A binder for this site has to satisfy charged and nonpolar groups at close quarters. Acidic side chains and an arginine lie on the same helices as alanines and a leucine, and the adjoining loops present proline rings and polar backbone. Covering a nonpolar patch is generally favorable, but taking water away from the charge beside it carries a cost.

The target is a putative MarR-family transcriptional regulator from Actinomycetes. All structures and binding outcomes described here are inferred by computation, and none has been measured.

Target sequence: MLVDMANPSPDCALPGSCAPARGEERVPLVALLGRLEAAFVAEFDARLATSPFCALSLAHSRNVLRHLGAGPRRASQIVAMTDVSKQAISQQIAHLERNGYLRTEPDPDDHRARILVLTAKGERAQAHVKATFVEIEQDWGALLPAEDDLTQLRSRLTDLVAALQGAGPGRPAPPHTEPC

Starting design, a 93-residue minibinder: GDEEFREKQLRVFRRIYFRQARSALAAAKDRGDEKQARATARAIRLAEENPEELRAFLAGLLSLSRSGRLSMPGVFEAMFARIKALADFLRRQ

This is the structural model for those sequences.
């Protein structure tokens, strides 16, 4: 049973005896954020599956490719930039190389290390990822009743993130601060 | 009102459909499949020339989506399946 449908009142301890009052229950914020993230990932991957970049998922871009936009990096640097295990990053790098999105080169300063470099296809894939983010956000905004609803949501989430990081509320939201 | 909002959502679904079709066209061109690329381009033109048939299909998807019976990834899959089925049929002509 979904938590929003099955959250009993605090006064009930018996199984199944405390259905929440209709109309008073709200979905916790963390659950809404999780649902939105899952929906975004699924929609992104569905859109890429029919594109020239069908071997690329949001995870590949988020964990590996976006970190190569500013230039070559070692695999160890990529691992340090993510919460994903070294083994998972290694598998993603191999997949991306097999599909032509990046290549590896020997590190001139350490013969045992490999440097990851975006290929021309990898650069085009990154541009396509950025365009896809914009398209999804535009489409989601257009599915809402008011024209500015998604823009306002983005602004509020940006303010909250800034407050939690101690940066002080009220700064204008930066454009697309987390590209993939 | 509600009819106005529904029309807005149908326009979004139509935009998504053609974007997905053009993405499929680009994918066929990228892999050098010229017969599939030609068939997909014809499927796009056929959809443009038959807007009421496309609208009926999209309205069905929107109804399922609004009732919670179809997720947005499912909408994308259904649109792609229609694009591919039409392209495959036209390829055999």
């Amino acid at each position: 049973m979904l938590v929003d449908m099955a959250n009993p009142s605090p006064d009930c301890a018996l199984p199944g005896s405390c259905a929440p009052a209709r109309g008073e229950e709200r979905v916790p914020l963390v659950a809404l954020l999780g649902r939105l993230e899952a929906a975004f990932v699924a929609e992104f991957d569905a859109r890429l599956a029919t594109s020239p970049f069908c071997a690329l998922s949001l995870a590949h871009s988020r964990n590996v490719l976006r970190h190569l936009g500013a230039g070559p990096r070692r695999a160890s640097q990529i691992v340090a930039m993510t919460d994903v295990s070294k083994q998972a990053i290694s598998q993603q790098i191999a997949h991306l190389e097999r599909n032509g999105y990046l290549r590896t080169e020997p590190d001139p300063d350490d013969h045992r290390a490999r440097i990851l470099v975006l290929t021309a296809k990898g650069e085009r894939a990154q541009a396509h990822v950025k365009a896809t983010f914009v398209e999804i956000e535009q489409d989601w905004g257009a599915l809402l009743p008011a024209e500015d609803d998604l823009t306002q949501l983005r602004s509020r989430l940006t303010d909250l993130v800034a407050a939690l990081q101690g940066a002080g509320p009220g700064r204008p939201a930066p454009p697309h601060t987390e590209p993939c | 009102g509600d009819e106005e909002f529904r029309e807005k959502q149908l326009r979004v679904f139509r935009r998504i459909y053609f974007r997905q079709a053009r993405s499929a066209l680009a994918a066929a061109k990228d892999r050098g499949d010229e017969k599939q690329a030609r068939a997909t381009a014809r499927a796009i033109r056929l959809a443009e020339e038959n807007p009421e048939e496309l609208r009926a299909f999209l309205a069905g998807l929107l109804s399922l989506s609004r009732s919670g019976r179809l997720s947005m990834p499912g909408v994308f899959e259904a649109m792609f399946a229609r694009i591919k089925a039409l392209a495959d049929f036209l390829r055999r002509q």

The binder meets the target through its helices 1 and 4. Each round makes one edit to the reference, meaning the best design so far, and compares the variant with it.

## Round 1: V12L

V12L is predicted to be tolerated, with no clear change in binding. On binder helix 1, valine and leucine both rest against target D139, A142 and L143. Target L143 gains a contact with binder M72 and loses one with binder Q9, so the extra carbon seems to redistribute the packing without improving it. The starting design remains the reference.

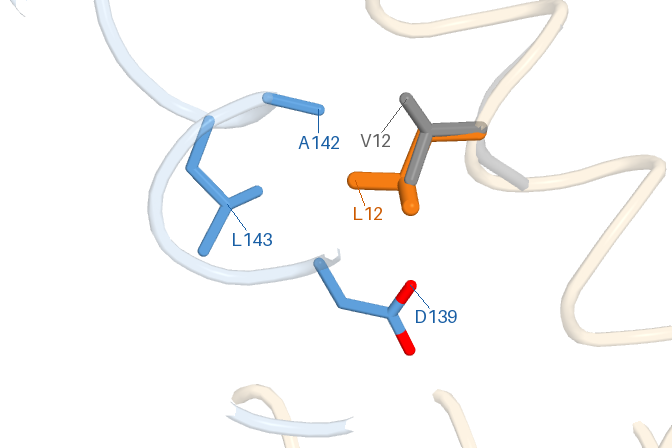
V12L beside target D139, A142 and L143, with the old binder laid onto the new pose, the old side chain in gray, the new one in orange and target residues in blue. Throughout, dashed lines are the polar contacts of just the one model drawn; only those that persist from model to model count as bonds in the text.

## Round 2: R19A

R19A is predicted to diminish binding sharply and is dropped. Binder R19, on helix 1, forms salt bridges with target E135 and D139, although it also lies near the like charge of target R47. With alanine, the binder has no reliably modelled position on the target. A methyl group can neither reach nor pair with those carboxylates, and the salt bridges probably outweigh any repulsion.

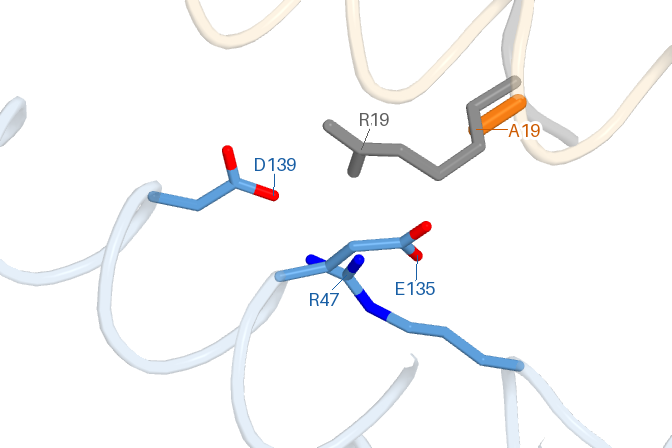
R19A with target R47, E135 and D139.

## Round 3: K8L

The K8L variant underperforms in silico by a wide margin, so lysine stays. Early in binder helix 1, K8 leans on target A142 and hydrogen-bonds to the backbone of target A142 and L144. Leucine yields no trustworthy model of the complex. Carbonyls at the end of a target helix are natural partners for an ammonium group, and a hydrocarbon presumably leaves them unsatisfied.

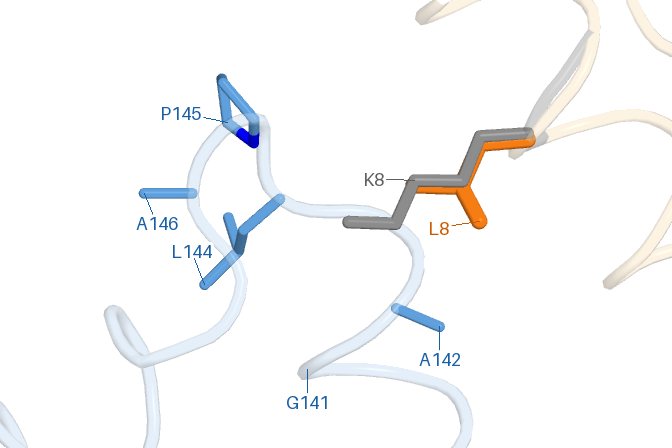
K8L, laid onto the earlier design's pose, near target A142, L144 and P145.

## Round 4: A27F

A27F is predicted to be severely damaging and is not kept. Binder A27, toward the far end of helix 1, nestles against target loop residues S51 and P52. The phenylalanine variant cannot be placed with confidence, which suggests that a broad, rigid ring fits poorly against this loop.

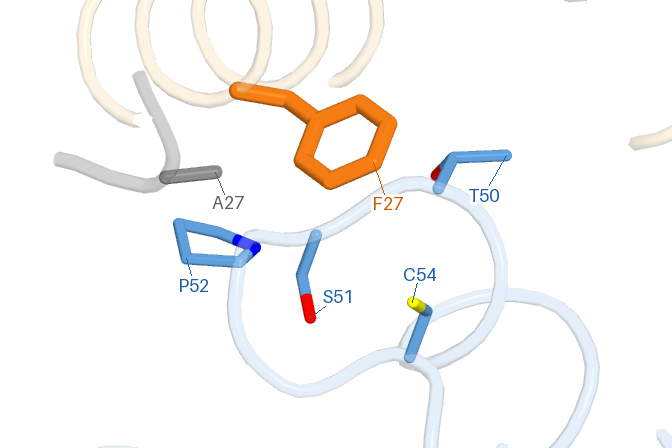
A27F alongside target T50, S51, P52 and C54.

## Round 5: F76Q

F76Q underperforms the reference in silico and is set aside. From binder helix 4, F76 lies across target E43, A46 and R47, whereas with glutamine the bound arrangement is uncertain. Even charged residues have nonpolar stems, and together with the alanine these may form a surface poorly suited to a polar amide.

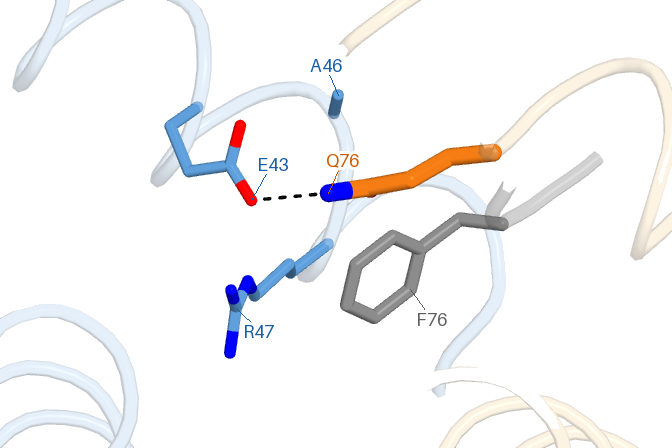
F76Q facing target E43, A46 and R47.

## Round 6: F76E

F76E is predicted to diminish binding greatly, leaving the reference unchanged. The ring that covers target E43, A46 and R47 is gone, and no dependable pose emerges. Glutamate could in principle pair with target R47, but the cost of burying a charge, and of bringing it near target E43, probably dominates.

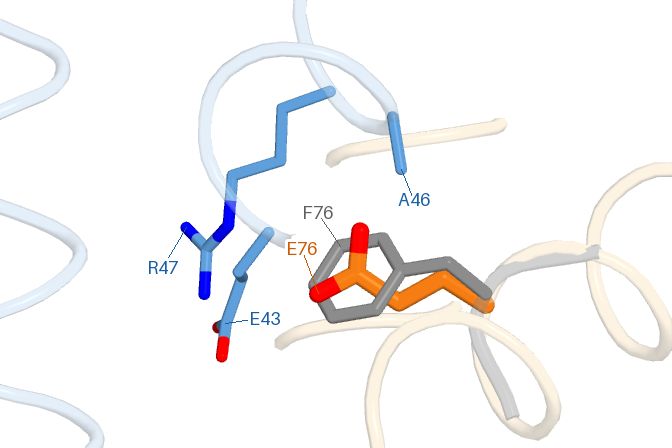
F76E, laid onto the earlier design's pose, with target E43, A46 and R47.

## Round 7: K8N

K8N is predicted to be damaging and is not carried forward. Binder K8 reaches the backbone of target A142 and L144, but the asparagine variant's placement is unresolved. Asparagine can donate hydrogen bonds, yet it is short and neutral. Read with K8L, this suggests that lysine's reach, its charge or both matter.

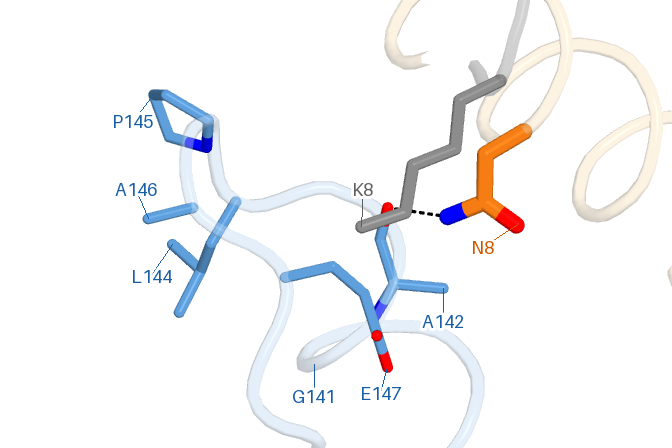
K8N near target A142, L144, P145 and E147.

## Round 8: F76V

F76V is predicted to boost binding strongly, and this variant becomes the reference. Valine keeps the contacts with target A46 and R47 while giving up target E43. On binder helix 1, I16 and Q20 now meet target R47, and Q20 hydrogen-bonds to target T50. A plausible reading is that the smaller side chain lets the neighboring helix settle closer while preserving the nonpolar character that glutamine and glutamate lack. An edit can thus reshape contacts well beyond its own.

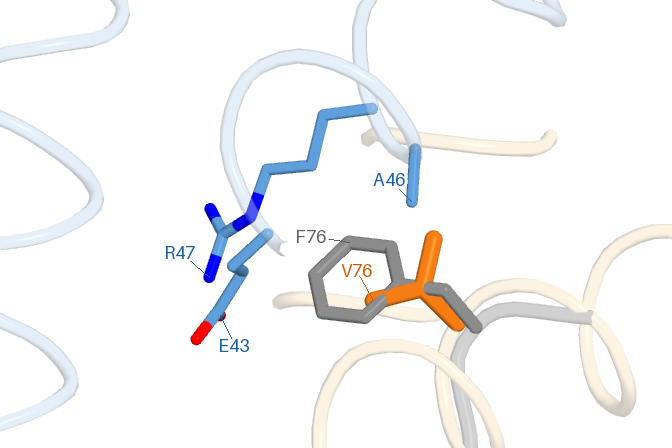
F76V with target E43, A46 and R47, the old binder laid onto the new pose.

## Round 9: A27L

A27L performs on a par with the reference in silico, so alanine stays. Leucine retains the contacts with target S51 and P52 and extends to target T50, for no evident gain. Since some extra bulk fits, the trouble with A27F may lie in the ring's size and shape, though that edit was tested without F76V.

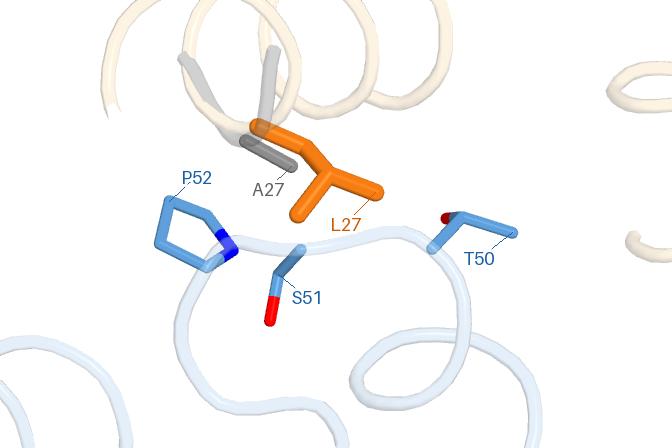
A27L against target T50, S51 and P52.

## Round 10: L70V

L70V is predicted to be neutral and is not adopted. Position 70 lies in a binder loop, where neither leucine nor valine makes lasting contact with the target. Whatever leucine contributes there, a smaller hydrophobic residue apparently supplies it too.

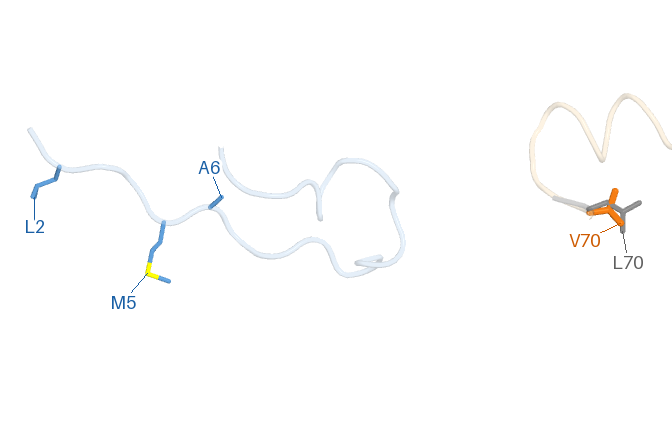
L70V with target L2, M5 and A6.

## Round 11: L70D

With L70D, the design underperforms in silico, and leucine is retained. Aspartate, like leucine, has no consistent partner on the target, so interface contacts do not explain the loss. Given that valine is tolerated, the loop may need a nonpolar residue to hold its shape.

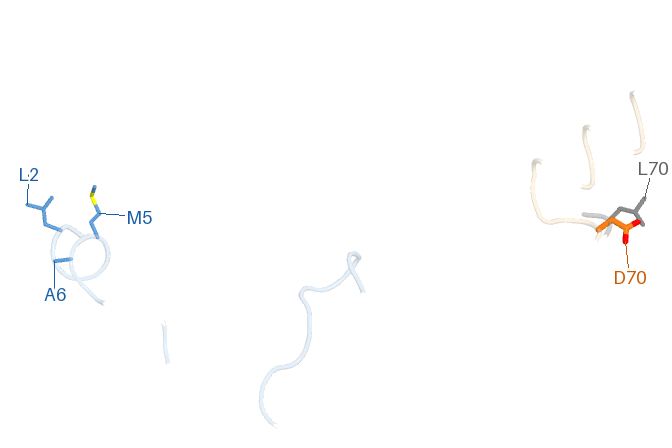
L70D with target L2, M5 and A6.

## Round 12: G74I

G74I is predicted to be tolerated without benefit, and the reference stands. Neither residue at this position on binder helix 4 steadily engages the target. Binder M72 loses its contact with target E43, which suggests that this contact is dispensable or that its loss is offset.

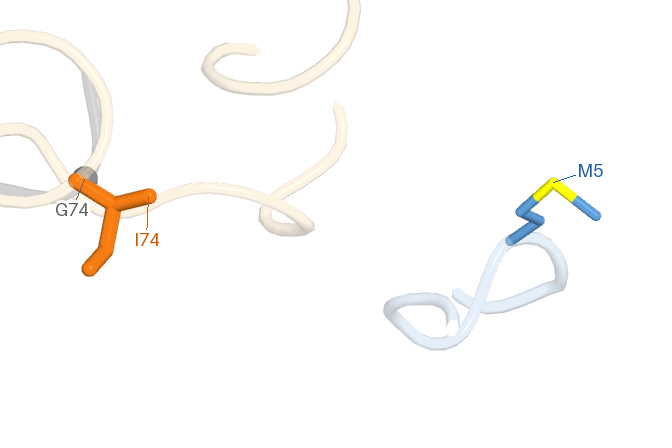
G74I with target M5.

## Round 13: Q20H

Q20H is predicted to be highly damaging and is discarded. Like glutamine, histidine at this helix 1 position lies against target R47 and hydrogen-bonds to target T50. The differences appear elsewhere: binder I16 parts from target R47, and binder M72 from target E43. The stiffer ring may keep its own contacts at the expense of how both helices sit, though these losses alone do not clearly account for so large a drop.

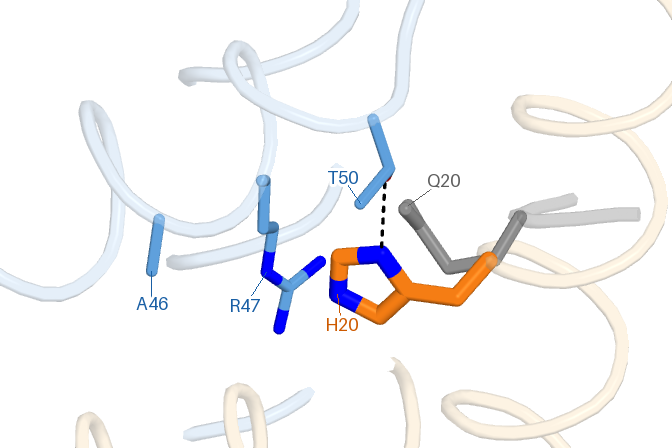
Q20H among target A46, R47 and T50.

## Round 14: F5Y

F5Y leaves predicted binding essentially unchanged, and phenylalanine stays. Near the start of binder helix 1, either ring covers target L143, L144 and P145. Tyrosine adds a hydrogen bond to the backbone of target L143. Such a bond replaces others made with water, which may be why it brings no net advantage.

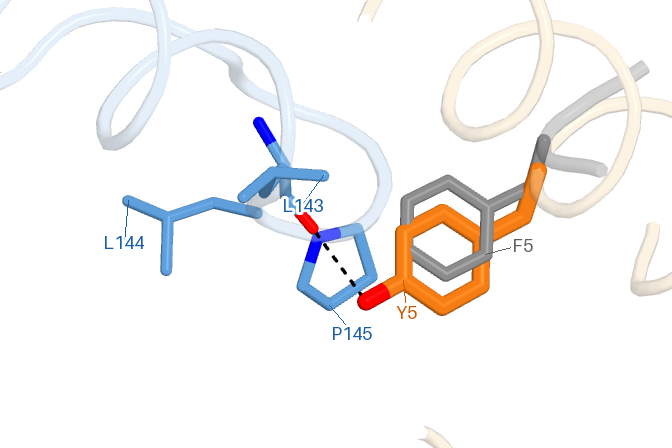
F5Y beside target L143, L144 and P145.

## Round 15: S65F

S65F outperforms the reference in silico and is carried forward alongside F76V. Neither serine nor phenylalanine at this position on binder helix 3 touches the target consistently, so the contacts offer no explanation. Better packing within the binder is one possibility.

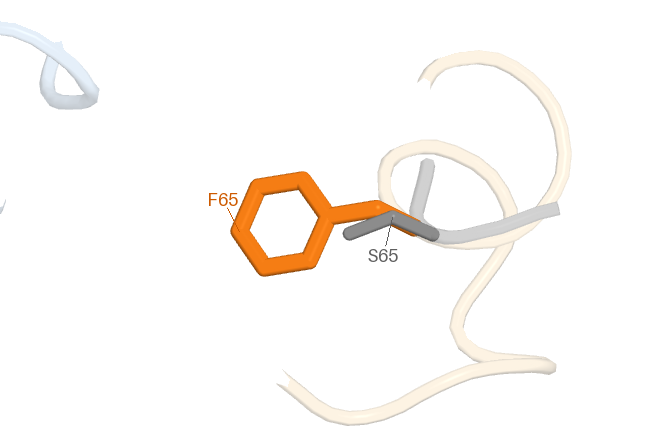
S65F on the binder, with no target residue close enough to be drawn.

## Round 16: P73A

P73A is predicted to be advantageous and joins the reference. On binder helix 4, proline by now contacts target A42 and E43, while alanine touches only A42. Removing the ring frees the backbone and trims the side chain, which may help this helix seat itself. A shorter list of contacts need not mean a poorer fit.

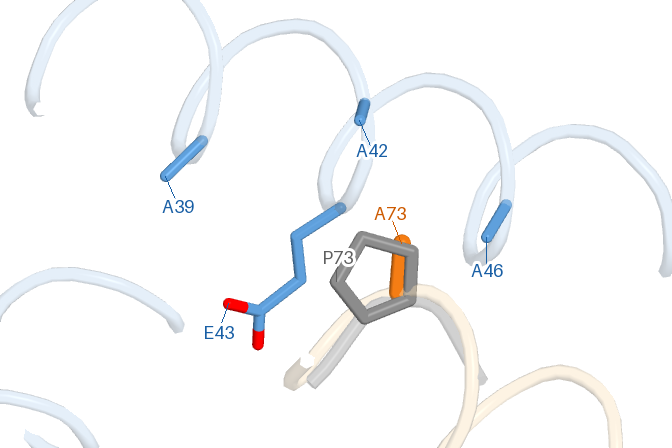
P73A facing target A39, A42, E43 and A46.

## Round 17: V12D

V12D underperforms heavily in silico, so valine is kept. Binder V12 contacts target D139, A142 and L143, of which aspartate retains only A142. Binder Q9 and F13 also lose target L143, and binder K8 loses target A142. New contacts from binder F65 to target L143 and binder A73 to target E43 do not compensate. The carboxylate is probably both repelled by target D139 and ill suited to a patch that accepts valine or leucine.

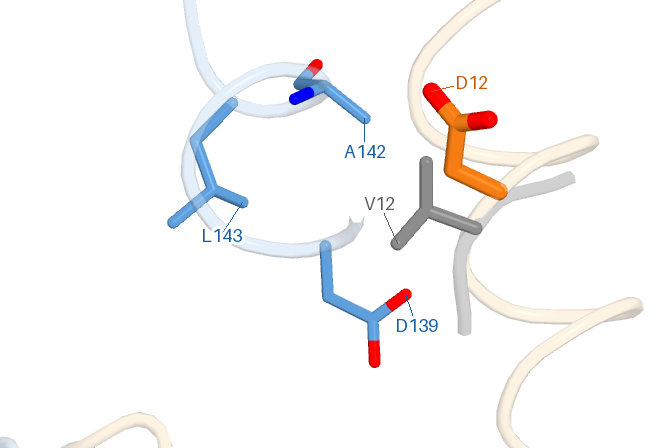
V12D with target D139, A142 and L143.

## What the target wants

The best design overall carries S65F, P73A and F76V. It far outperforms the starting design in silico, and its interface is modelled with confidence.

Final sequence: GDEEFREKQLRVFRRIYFRQARSALAAAKDRGDEKQARATARAIRLAEENPEELRAFLAGLLSLFRSGRLSMAGVVEAMFARIKALADFLRRQ

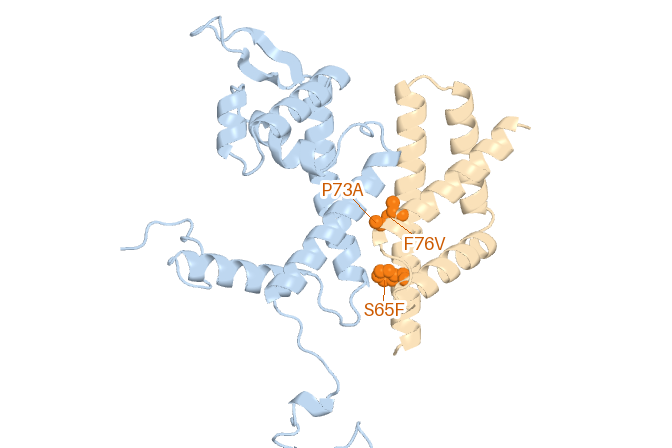
The whole final complex, with the target in pale blue, the binder in pale orange and the side chains changed by S65F, P73A and F76V as orange spheres.

Along binder helix 1, the predictions favor matching each part of the surface in turn. Position 5 suits an aromatic ring over target L143 to P145, and position 12 an aliphatic side chain against target A142 and L143. Arginine at 19 pairs with target E135 and D139, supported by binder R15, which was not varied. Glutamine is preferred to histidine at 20, beside target R47 and T50, and alanine suffices at 27 against the target loop. Lysine is favored at 8, although the final model shows it only resting on target A142, without the initial hydrogen bonds.

On binder helix 4, the predictions favor compact nonpolar residues: alanine at 73 against target A42, and valine at 76 against target A46 and R47. Away from steady contact with the target, they favor phenylalanine at 65 and a hydrophobic residue at 70, for less certain reasons.

The binder changes they warn against are removing the long, positive side chains at 8 and 19, placing an acid at 12, 70 or 76 or a polar amide at 76, and introducing a rigid ring at 20 or 27. Extra contacts alone are not predicted to help, and what appears to count is a set of side chains that lets both helices sit well on the target together.